# Interface edits in a minibinder against a Micromonospora pisi enzyme

The target was a catechol 2,3-dioxygenase-like lactoylglutathione lyase family enzyme from Micromonospora pisi.

Target sequence: MTTRLHHLAITATDLAKSAPGYDAILGVLGYRRHITTDAICTWNGREPEILLYPAEGDDRTPHQHGRPGWQHSAFTVADRATVHAAHEAAVDSGWTVVHPPKEYNYTPGYFAVFVEDLDGVRLEIAHIPATGK

Starting minibinder: QRRLTKEDLARDLKQVRREFRAVVEENRGSLSEEDLRLLEKIFGALQAAFLAGNDAGVKATMALAESRGLEAFAIVAASKIRRKVREYRESQQ

Predicted structure:
Amino acid sequence: MTTRLHHLAITATDLAKSAPGYDAILGVLGYRRHITTDAICTWNGREPEILLYPAEGDDRTPHQHGRPGWQHSAFTVADRATVHAAHEAAVDSGWTVVHPPKEYNYTPGYFAVFVEDLDGVRLEIAHIPATGK
Amino acid sequence: QRRLTKEDLARDLKQVRREFRAVVEENRGSLSEEDLRLLEKIFGALQAAFLAGNDAGVKATMALAESRGLEAFAIVAASKIRRKVREYRESQQ
């Protein structure tokens, strides 16, 4: 038995408003919308599964990068073309492009885009070539 | 927002094609010569379909790209072309 992240849940200020952007970006990553109700939207087809819940209570303060909490999530993809496709999906969805597609020195050939959803939840989509061998 | 001319649209679409080719070049090592030829045809077909408002043509071209493992490239092309054509059309209102 191998431990792995089964699902990741994200809160959105407005579930119906936010879900189409997740359709677009997660669709590029190979996900498909699975459950759709007033209380939750989910995407499966890849692991971890992604869950989007509506905000509860009165506080609608957007997520602020740098506050204590979840700093970002990173998805790996097979090639640089998919990083570019995710970038275009984010632009078309009105998401914030924090860092456009580029190389990073973390490991050779590391190529990534950083985006934030309508509530400031940060996602990284990265092509991370296997090193050495 | 100023009204865009047909010359502005043509210039924008030439720039989009250059950006698309740069993405293709980044991935050249994993692409056959047949893939490269098909990608040029995919771009041209998407551009023609968007300019004509031909939704069926867009869908058919995207399906072809998917069947050949080229969907990511087609998404890049389609998104960029659609955005420029929309900007042009909106500027005419």
């Amino acid at each position: 038995m191998t431990t792995r992240l089964h699902h990741l849940a994200i809160t959105a200020t407005d579930l119906a408003k936010s879900a189409p952007g997740y359709d677009a970006i997660l669709g590029v990553l190979g996900y498909r919308r699975h459950i759709t109700t007033d209380a939750i939207c989910t995407w499966n087809g890849r692991e971890p599964e992604i869950l989007l819940y509506p905000a509860e209570g009165d506080d609608r303060t957007p997520h602020q990068h740098g506050r204590p909490g979840w700093q970002h999530s990173a998805f790996t993809v097979a090639d640089r073309a998919t990083v570019h496709a995710a970038h275009e999906a984010a632009v078309d969805s009105g998401w914030t492009v924090v860092h456009p597609p580029k190389e990073y020195n973390y490991t050779p050939g590391y190529f990534a885009v950083f985006v934030e959803d309508l509530d400031g939840v940060r996602l990284e989509i990265a092509h991370i070539p296997a090193t050495g061998k | 927002q100023r009204r865009l001319t047909k010359e502005d649209l043509a210039r924008d679409l030439k720039q989009v094609r250059r950006e698309f080719r740069a993405v293709v070049e980044e991935n050249r090592g994993s692409l056959s010569e047949e893939d490269l030829r098909l990608l040029e045809k995919i771009f041209g077909a998407l551009q023609a379909a968007f300019l004509a408002g031909n939704d069926a043509g867009v869908k058919a071209t995207m399906a072809l790209a998917e069947s050949r493992g080229l969907e990511a490239f087609a998404i890049v092309a389609a998104s960029k072309i659609r955005r420029k054509v929309r900007e042009y059309r909106e500027s005419q209102q």

All structures and binding outcomes described here were computed rather than measured.

## Helices 1 and 4 of the binder

Trial 1 introduced V23I/S30K/F73Y/I75F, and binding was expected to increase relative to the starting design. On binder helix 4, I75 had packed against target A85, while F75 also reached V28, E88 and A89. Y73 kept the contact with target A81. On helix 1, I23 retained target H84 but lost A81, and position 30 made no steady contact before or after. The broader nonpolar coverage by F75 was a plausible cause, though no edit was isolated. This variant became the reference, the design on which further edits were built.

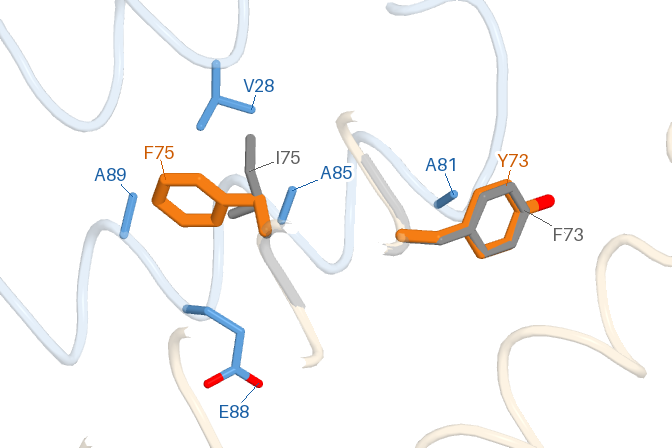
I75F and F73Y beside target V28, A81, A85, E88 and A89, with old side chains gray, new ones orange and target residues blue. Here and below, any dashes link polar atoms that lie close in one sampled model; the text counts only contacts that most of the models share.

In trial 2, modelling suggested that V76Q/S79K/R82H greatly hindered recognition of the target. On helix 4, V76 had rested against target H84, A85 and E88, S79 had hydrogen-bonded to target D92, and R82 had only grazed D92. The variant had no reliable pose, so its contacts were unknown. A polar glutamine may have suited the valine's packing site poorly, or lysine may have been too long to replace serine.

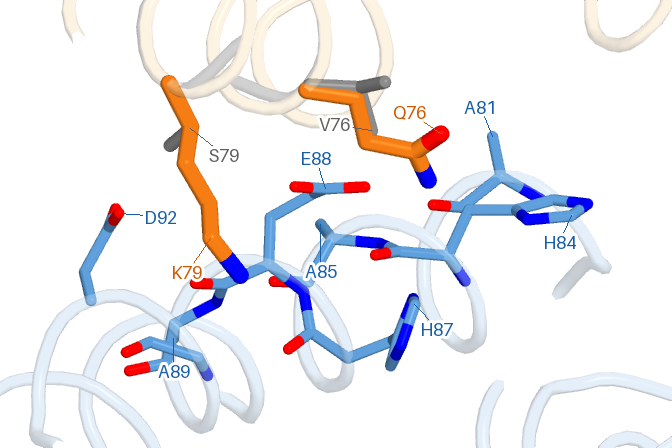
V76Q and S79K laid onto the reference pose, near target H84, A85, E88 and D92.

Trial 3's variant, I23T/A72S/S79W/K80E, behaved in prediction as a severely compromised binder. I23 and A72 had offered nonpolar surfaces to target H84 and A81, respectively, and K80 had formed a salt bridge with target E88. No dependable complex emerged. Glutamate at 80 could have repelled that acid, while tryptophan at 79 demanded far more room than serine.

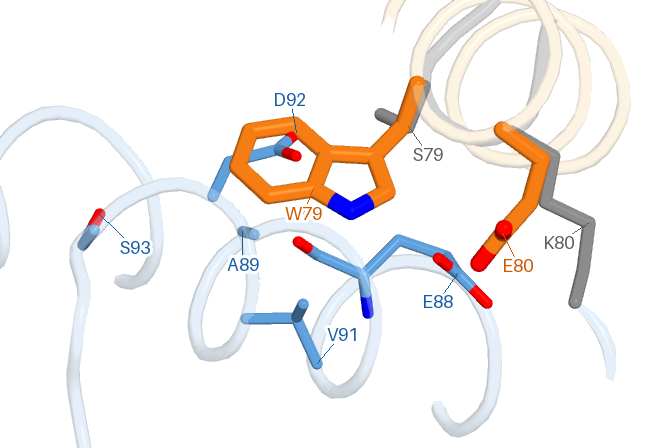
S79W and K80E laid onto the reference pose, near target E88, V91 and D92.

With E26D/K30D/Y73L/R83H in trial 4, the predicted association deteriorated sharply. Binder R83 had formed salt bridges with target E88 and D92 and leaned on V91, while binder E26 had hydrogen-bonded to target H84. The variant could not be placed with confidence. Histidine, shorter and mostly neutral, probably could not replace arginine, and aspartate may have lacked glutamate's reach.

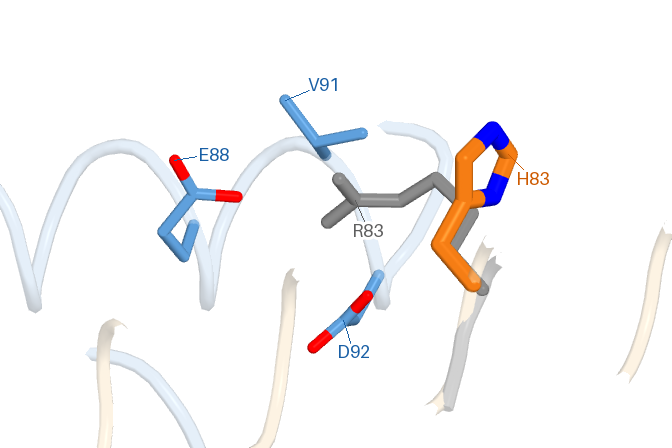
R83H laid onto the reference pose, near target E88, V91 and D92.

## The surface around target A81, H84 and A85

In trial 5, computed scoring placed E26V/F75K/S79N/K80N far below the reference. Valine could not supply the side-chain hydrogen bond to target H84, and N80 lacked the charge that had paired with target E88. K75 introduced a charge where phenylalanine had covered target V28, A85 and A89. Any of these could have mattered, and there was no trustworthy pose to inspect.

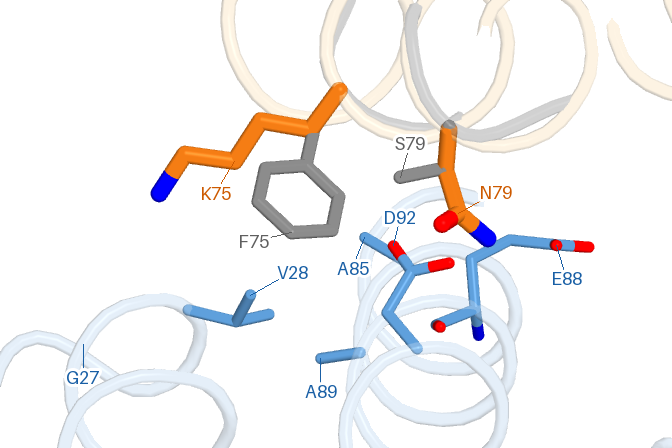
F75K and S79N laid onto the reference pose, near target V28, A85, E88 and D92.

Once E26R/Y73R/F75M was introduced in trial 6, binding was expected to fall steeply. The new contacts were unresolved. Arginines replaced both the hydrogen-bond partner of target H84 and the ring against target A81, a small side chain with no charge to complement. Methionine kept position 75 nonpolar, but may have covered the target less well than a flat ring.

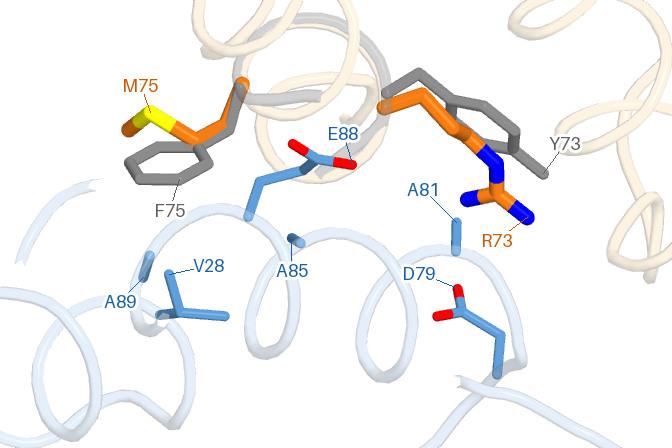
F75M and Y73R laid onto the reference pose, near target V28, D79, A81 and A85.

For trial 7, the model suggested that I23L/E26R/N27W strongly hindered recognition. The binder adopted a different pose. These helix 1 positions had lain by target H84 and D79 to A81. Now L23 touched target G94, R26 formed salt bridges with target E88 and D92 and met V91, and W27 hydrogen-bonded to the backbone of target D92. Those acids had been partners of helix 4, and the new bonds apparently did not make up for the original arrangement.

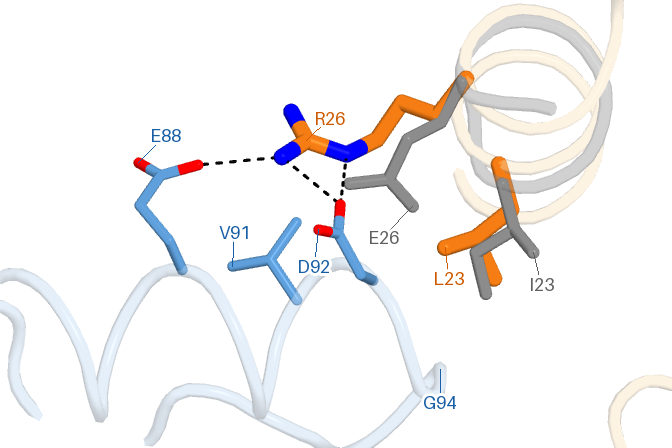
E26R and I23L near target E88, V91, D92 and G94, with the reference binder laid onto the new pose.

Variant E26Q/A72M/F75K, in trial 8, was modelled as a much poorer binder. Its placement was uncertain. Methionine may have crowded the spot where A72 had met target A81, and Q26 removed the charge beside target H84. As in trial 5, lysine at 75 seemed a poor match for a largely nonpolar patch, although it was again accompanied by other edits.

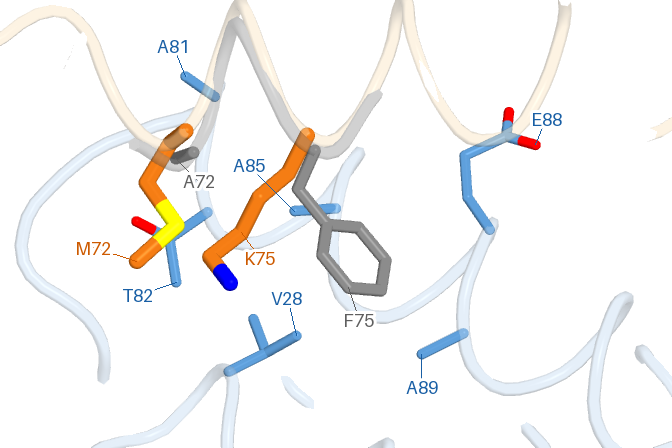
A72M and F75K with target V28, A81, T82, A85 and A89.

## The rim near target R80 and positions beyond it

With K6A/N27L/Y73F in trial 9, the modelled association weakened greatly. Binder N27 had only brushed target D79, R80 and A81, whereas L27 packed against R80 and A81. F73 still met target A81, and position 6 had no steady contact in either form. These contacts did not explain the loss.

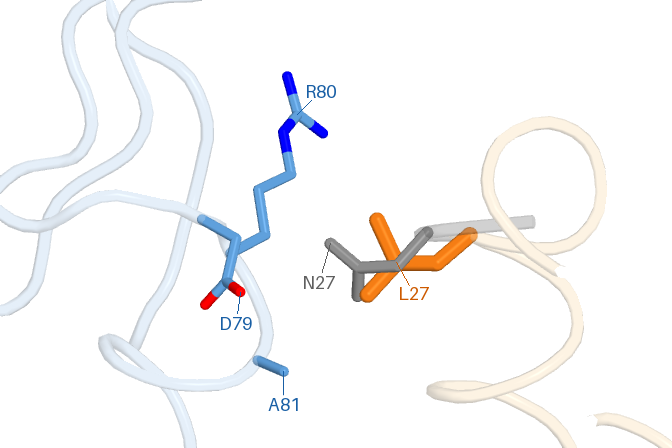
N27L with target D79, R80 and A81.

Trial 10's K30L/A72Q/S79K/R83I ranked far below the reference in predicted binding. No convincing pose was found. Isoleucine at 83 could not reproduce the salt bridges to target E88 and D92, and lysine at 79 did not rescue the combination. Glutamine at 72 may also have been too bulky against target A81.

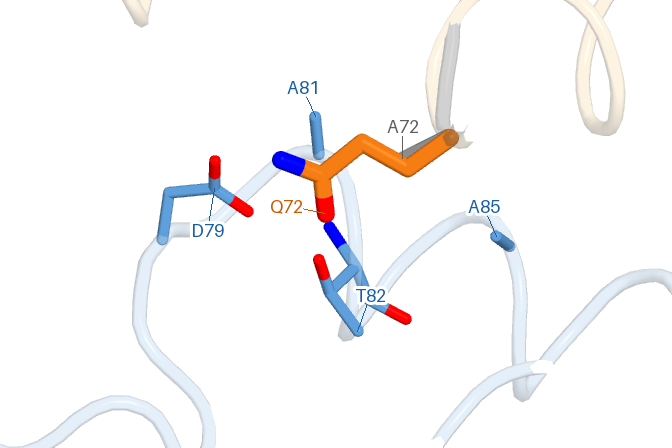
A72Q laid onto the reference pose, near target D79, A81, T82 and A85.

Once N27S/N54D/S67Q was made in trial 11, binding was expected to increase over the reference. S27 gave up the asparagine's glancing contacts with target D79, R80 and A81. Binder positions 54, in a loop, and 67, on helix 3, had no steady target contact before or after. Direct contacts therefore offered no explanation, although an effect on the binder's own fold was possible. These edits joined those of trial 1 in the new reference.

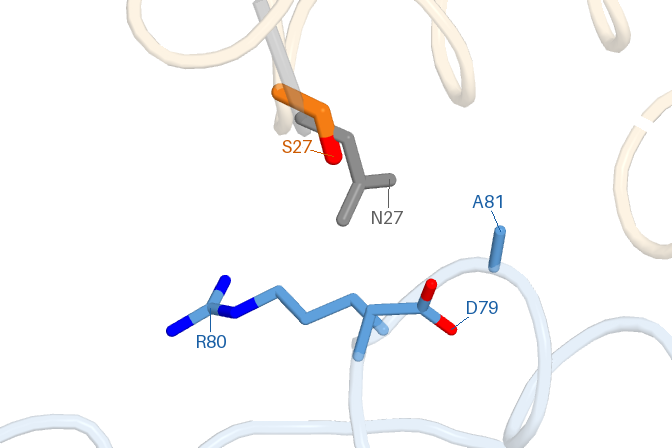
N27S with target D79, R80 and A81.

## The face of helix 4 along target A81 to D92

In trial 12, the model suggested that K30D/V76L/R83H severely hindered recognition. Binder K30 had only skimmed target H127, whereas V76 had fitted against target H84, A85 and E88. The variant gave no reliable geometry. Leucine preserved nonpolar character but may have been too large, and R83H, as in trial 4, removed the arginine that had bridged target E88 and D92.

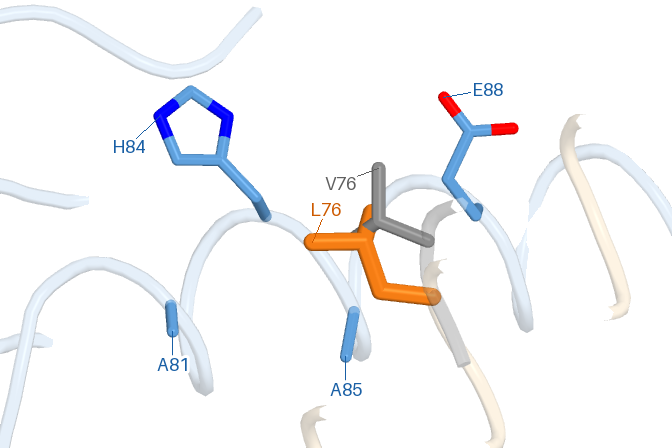
V76L with target A81, H84, A85 and E88.

Trial 13's A72L/F75I/V76G/R82L behaved computationally as a far weaker binder. The complex was left unresolved. Leucine added bulk where A72 had met target A81, while I75 restored the starting residue, which had not reached target V28 or A89. Glycine removed the side chain at 76 and may have loosened the helix. Binder R82 had little contact with target D92 to lose.

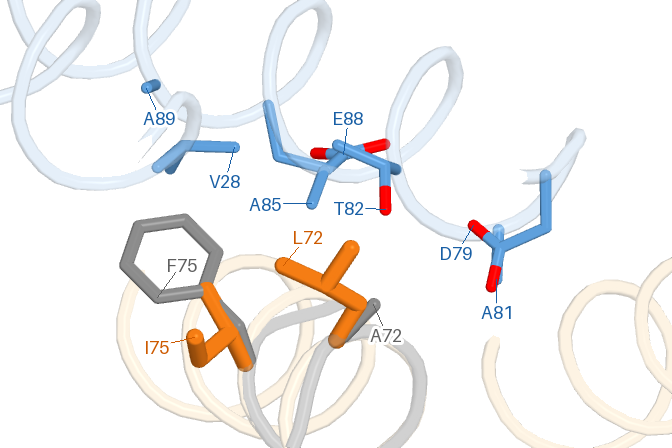
F75I and A72L laid onto the reference pose, near target V28, A81, A85 and A89.

With Y73E/F75I/S79K/K80I in trial 14, predicted association fell far short of the reference. The edits removed the rings against target A81 and the V28 patch, the hydroxyl bonded to target D92, and the lysine paired with target E88. No credible pose remained. Shifting the positive charge from 80 to 79 apparently could not offset these changes.

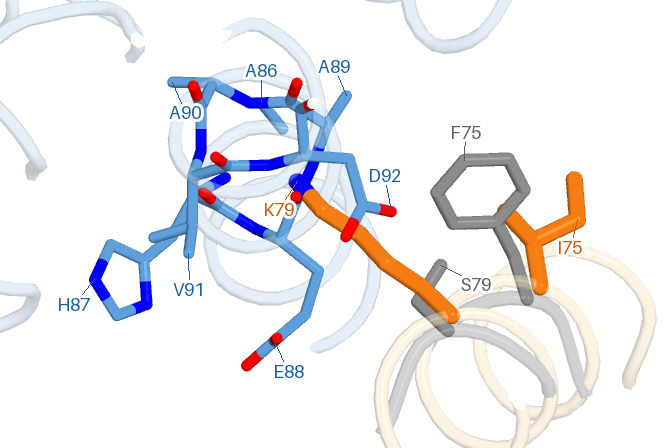
F75I and S79K laid onto the reference pose, near target E88, A89, V91 and D92.

In trial 15, computed scoring put E26D/A72I/F75P/K80D far beneath the reference. Proline removed the ring covering target V28, A85 and A89 and probably disturbed helix 4, while aspartate at 80 could have repelled target E88. Binder D26 and I72 also changed the reach toward target H84 and the bulk at target A81. Without a dependable pose, these explanations stayed tentative.

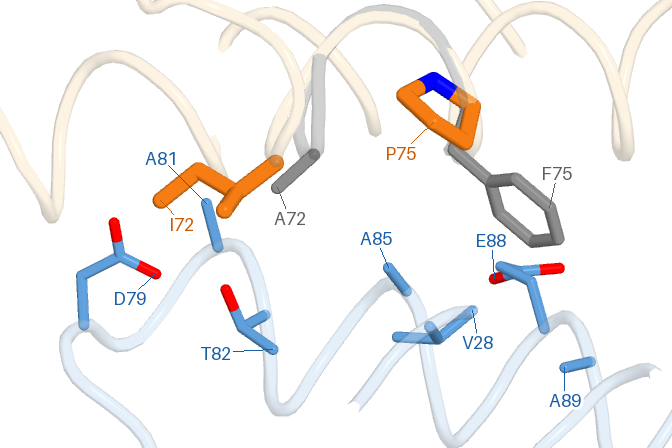
F75P and A72I laid onto the reference pose, near target V28, A81, A85 and A89.

After E26D/Y73V/V76F/S79R in trial 16, binding was expected to drop greatly. Compact V76 and S79 had both sat against target E88, so phenylalanine and arginine may have forced the helices apart. The shorter D26 and V73 may also have fallen short of target H84 and A81. The pose was too uncertain to check either idea.

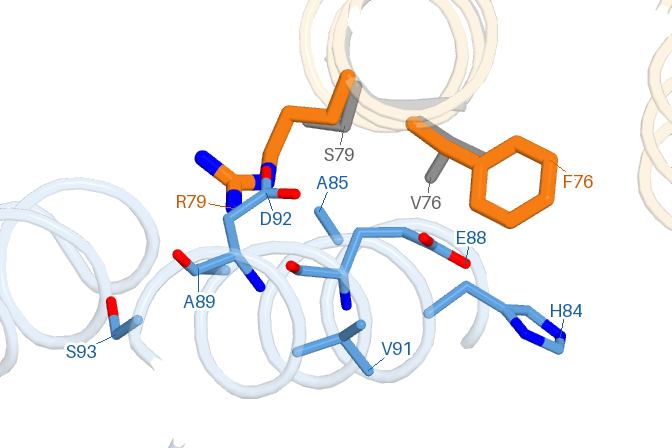
V76F and S79R laid onto the reference pose, near target H84, A85, E88 and D92.

## The whole interface

The best design came from trial 11 and carried V23I/N27S/S30K/N54D/S67Q/F73Y/I75F. Its predicted binding was far better than the starting design's, and its interface was modelled with confidence.

Final sequence: QRRLTKEDLARDLKQVRREFRAIVEESRGKLSEEDLRLLEKIFGALQAAFLAGDDAGVKATMALAEQRGLEAYAFVAASKIRRKVREYRESQQ

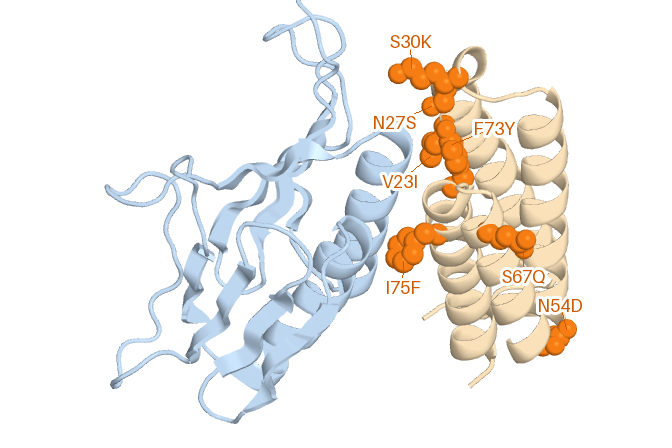
The final complex, with the target pale blue, the binder pale orange and side chains that differ from the start as orange spheres.

The predictions favored a binder helix that matched the target's nonpolar stretch and then its acids. Small A72 and aromatic Y73 met target A81, aromatic F75 covered target V28, A85 and A89, and compact V76 fitted against target H84, A85 and E88. Small, polar S79 hydrogen-bonded to target D92, while long, positive K80 paired with target E88, and R83 with both acids. From helix 1, nonpolar I23 and hydrogen-bonding E26 held target H84.

The predictions disfavored combinations that enlarged binder positions 72, 76 or 79, removed the ring at 75 or the positive charge at 80 or 83, replaced E26, put a large nonpolar residue at 27, or brought glycine or proline into helix 4. Every trial combined several edits, so each single-position preference remained an inference.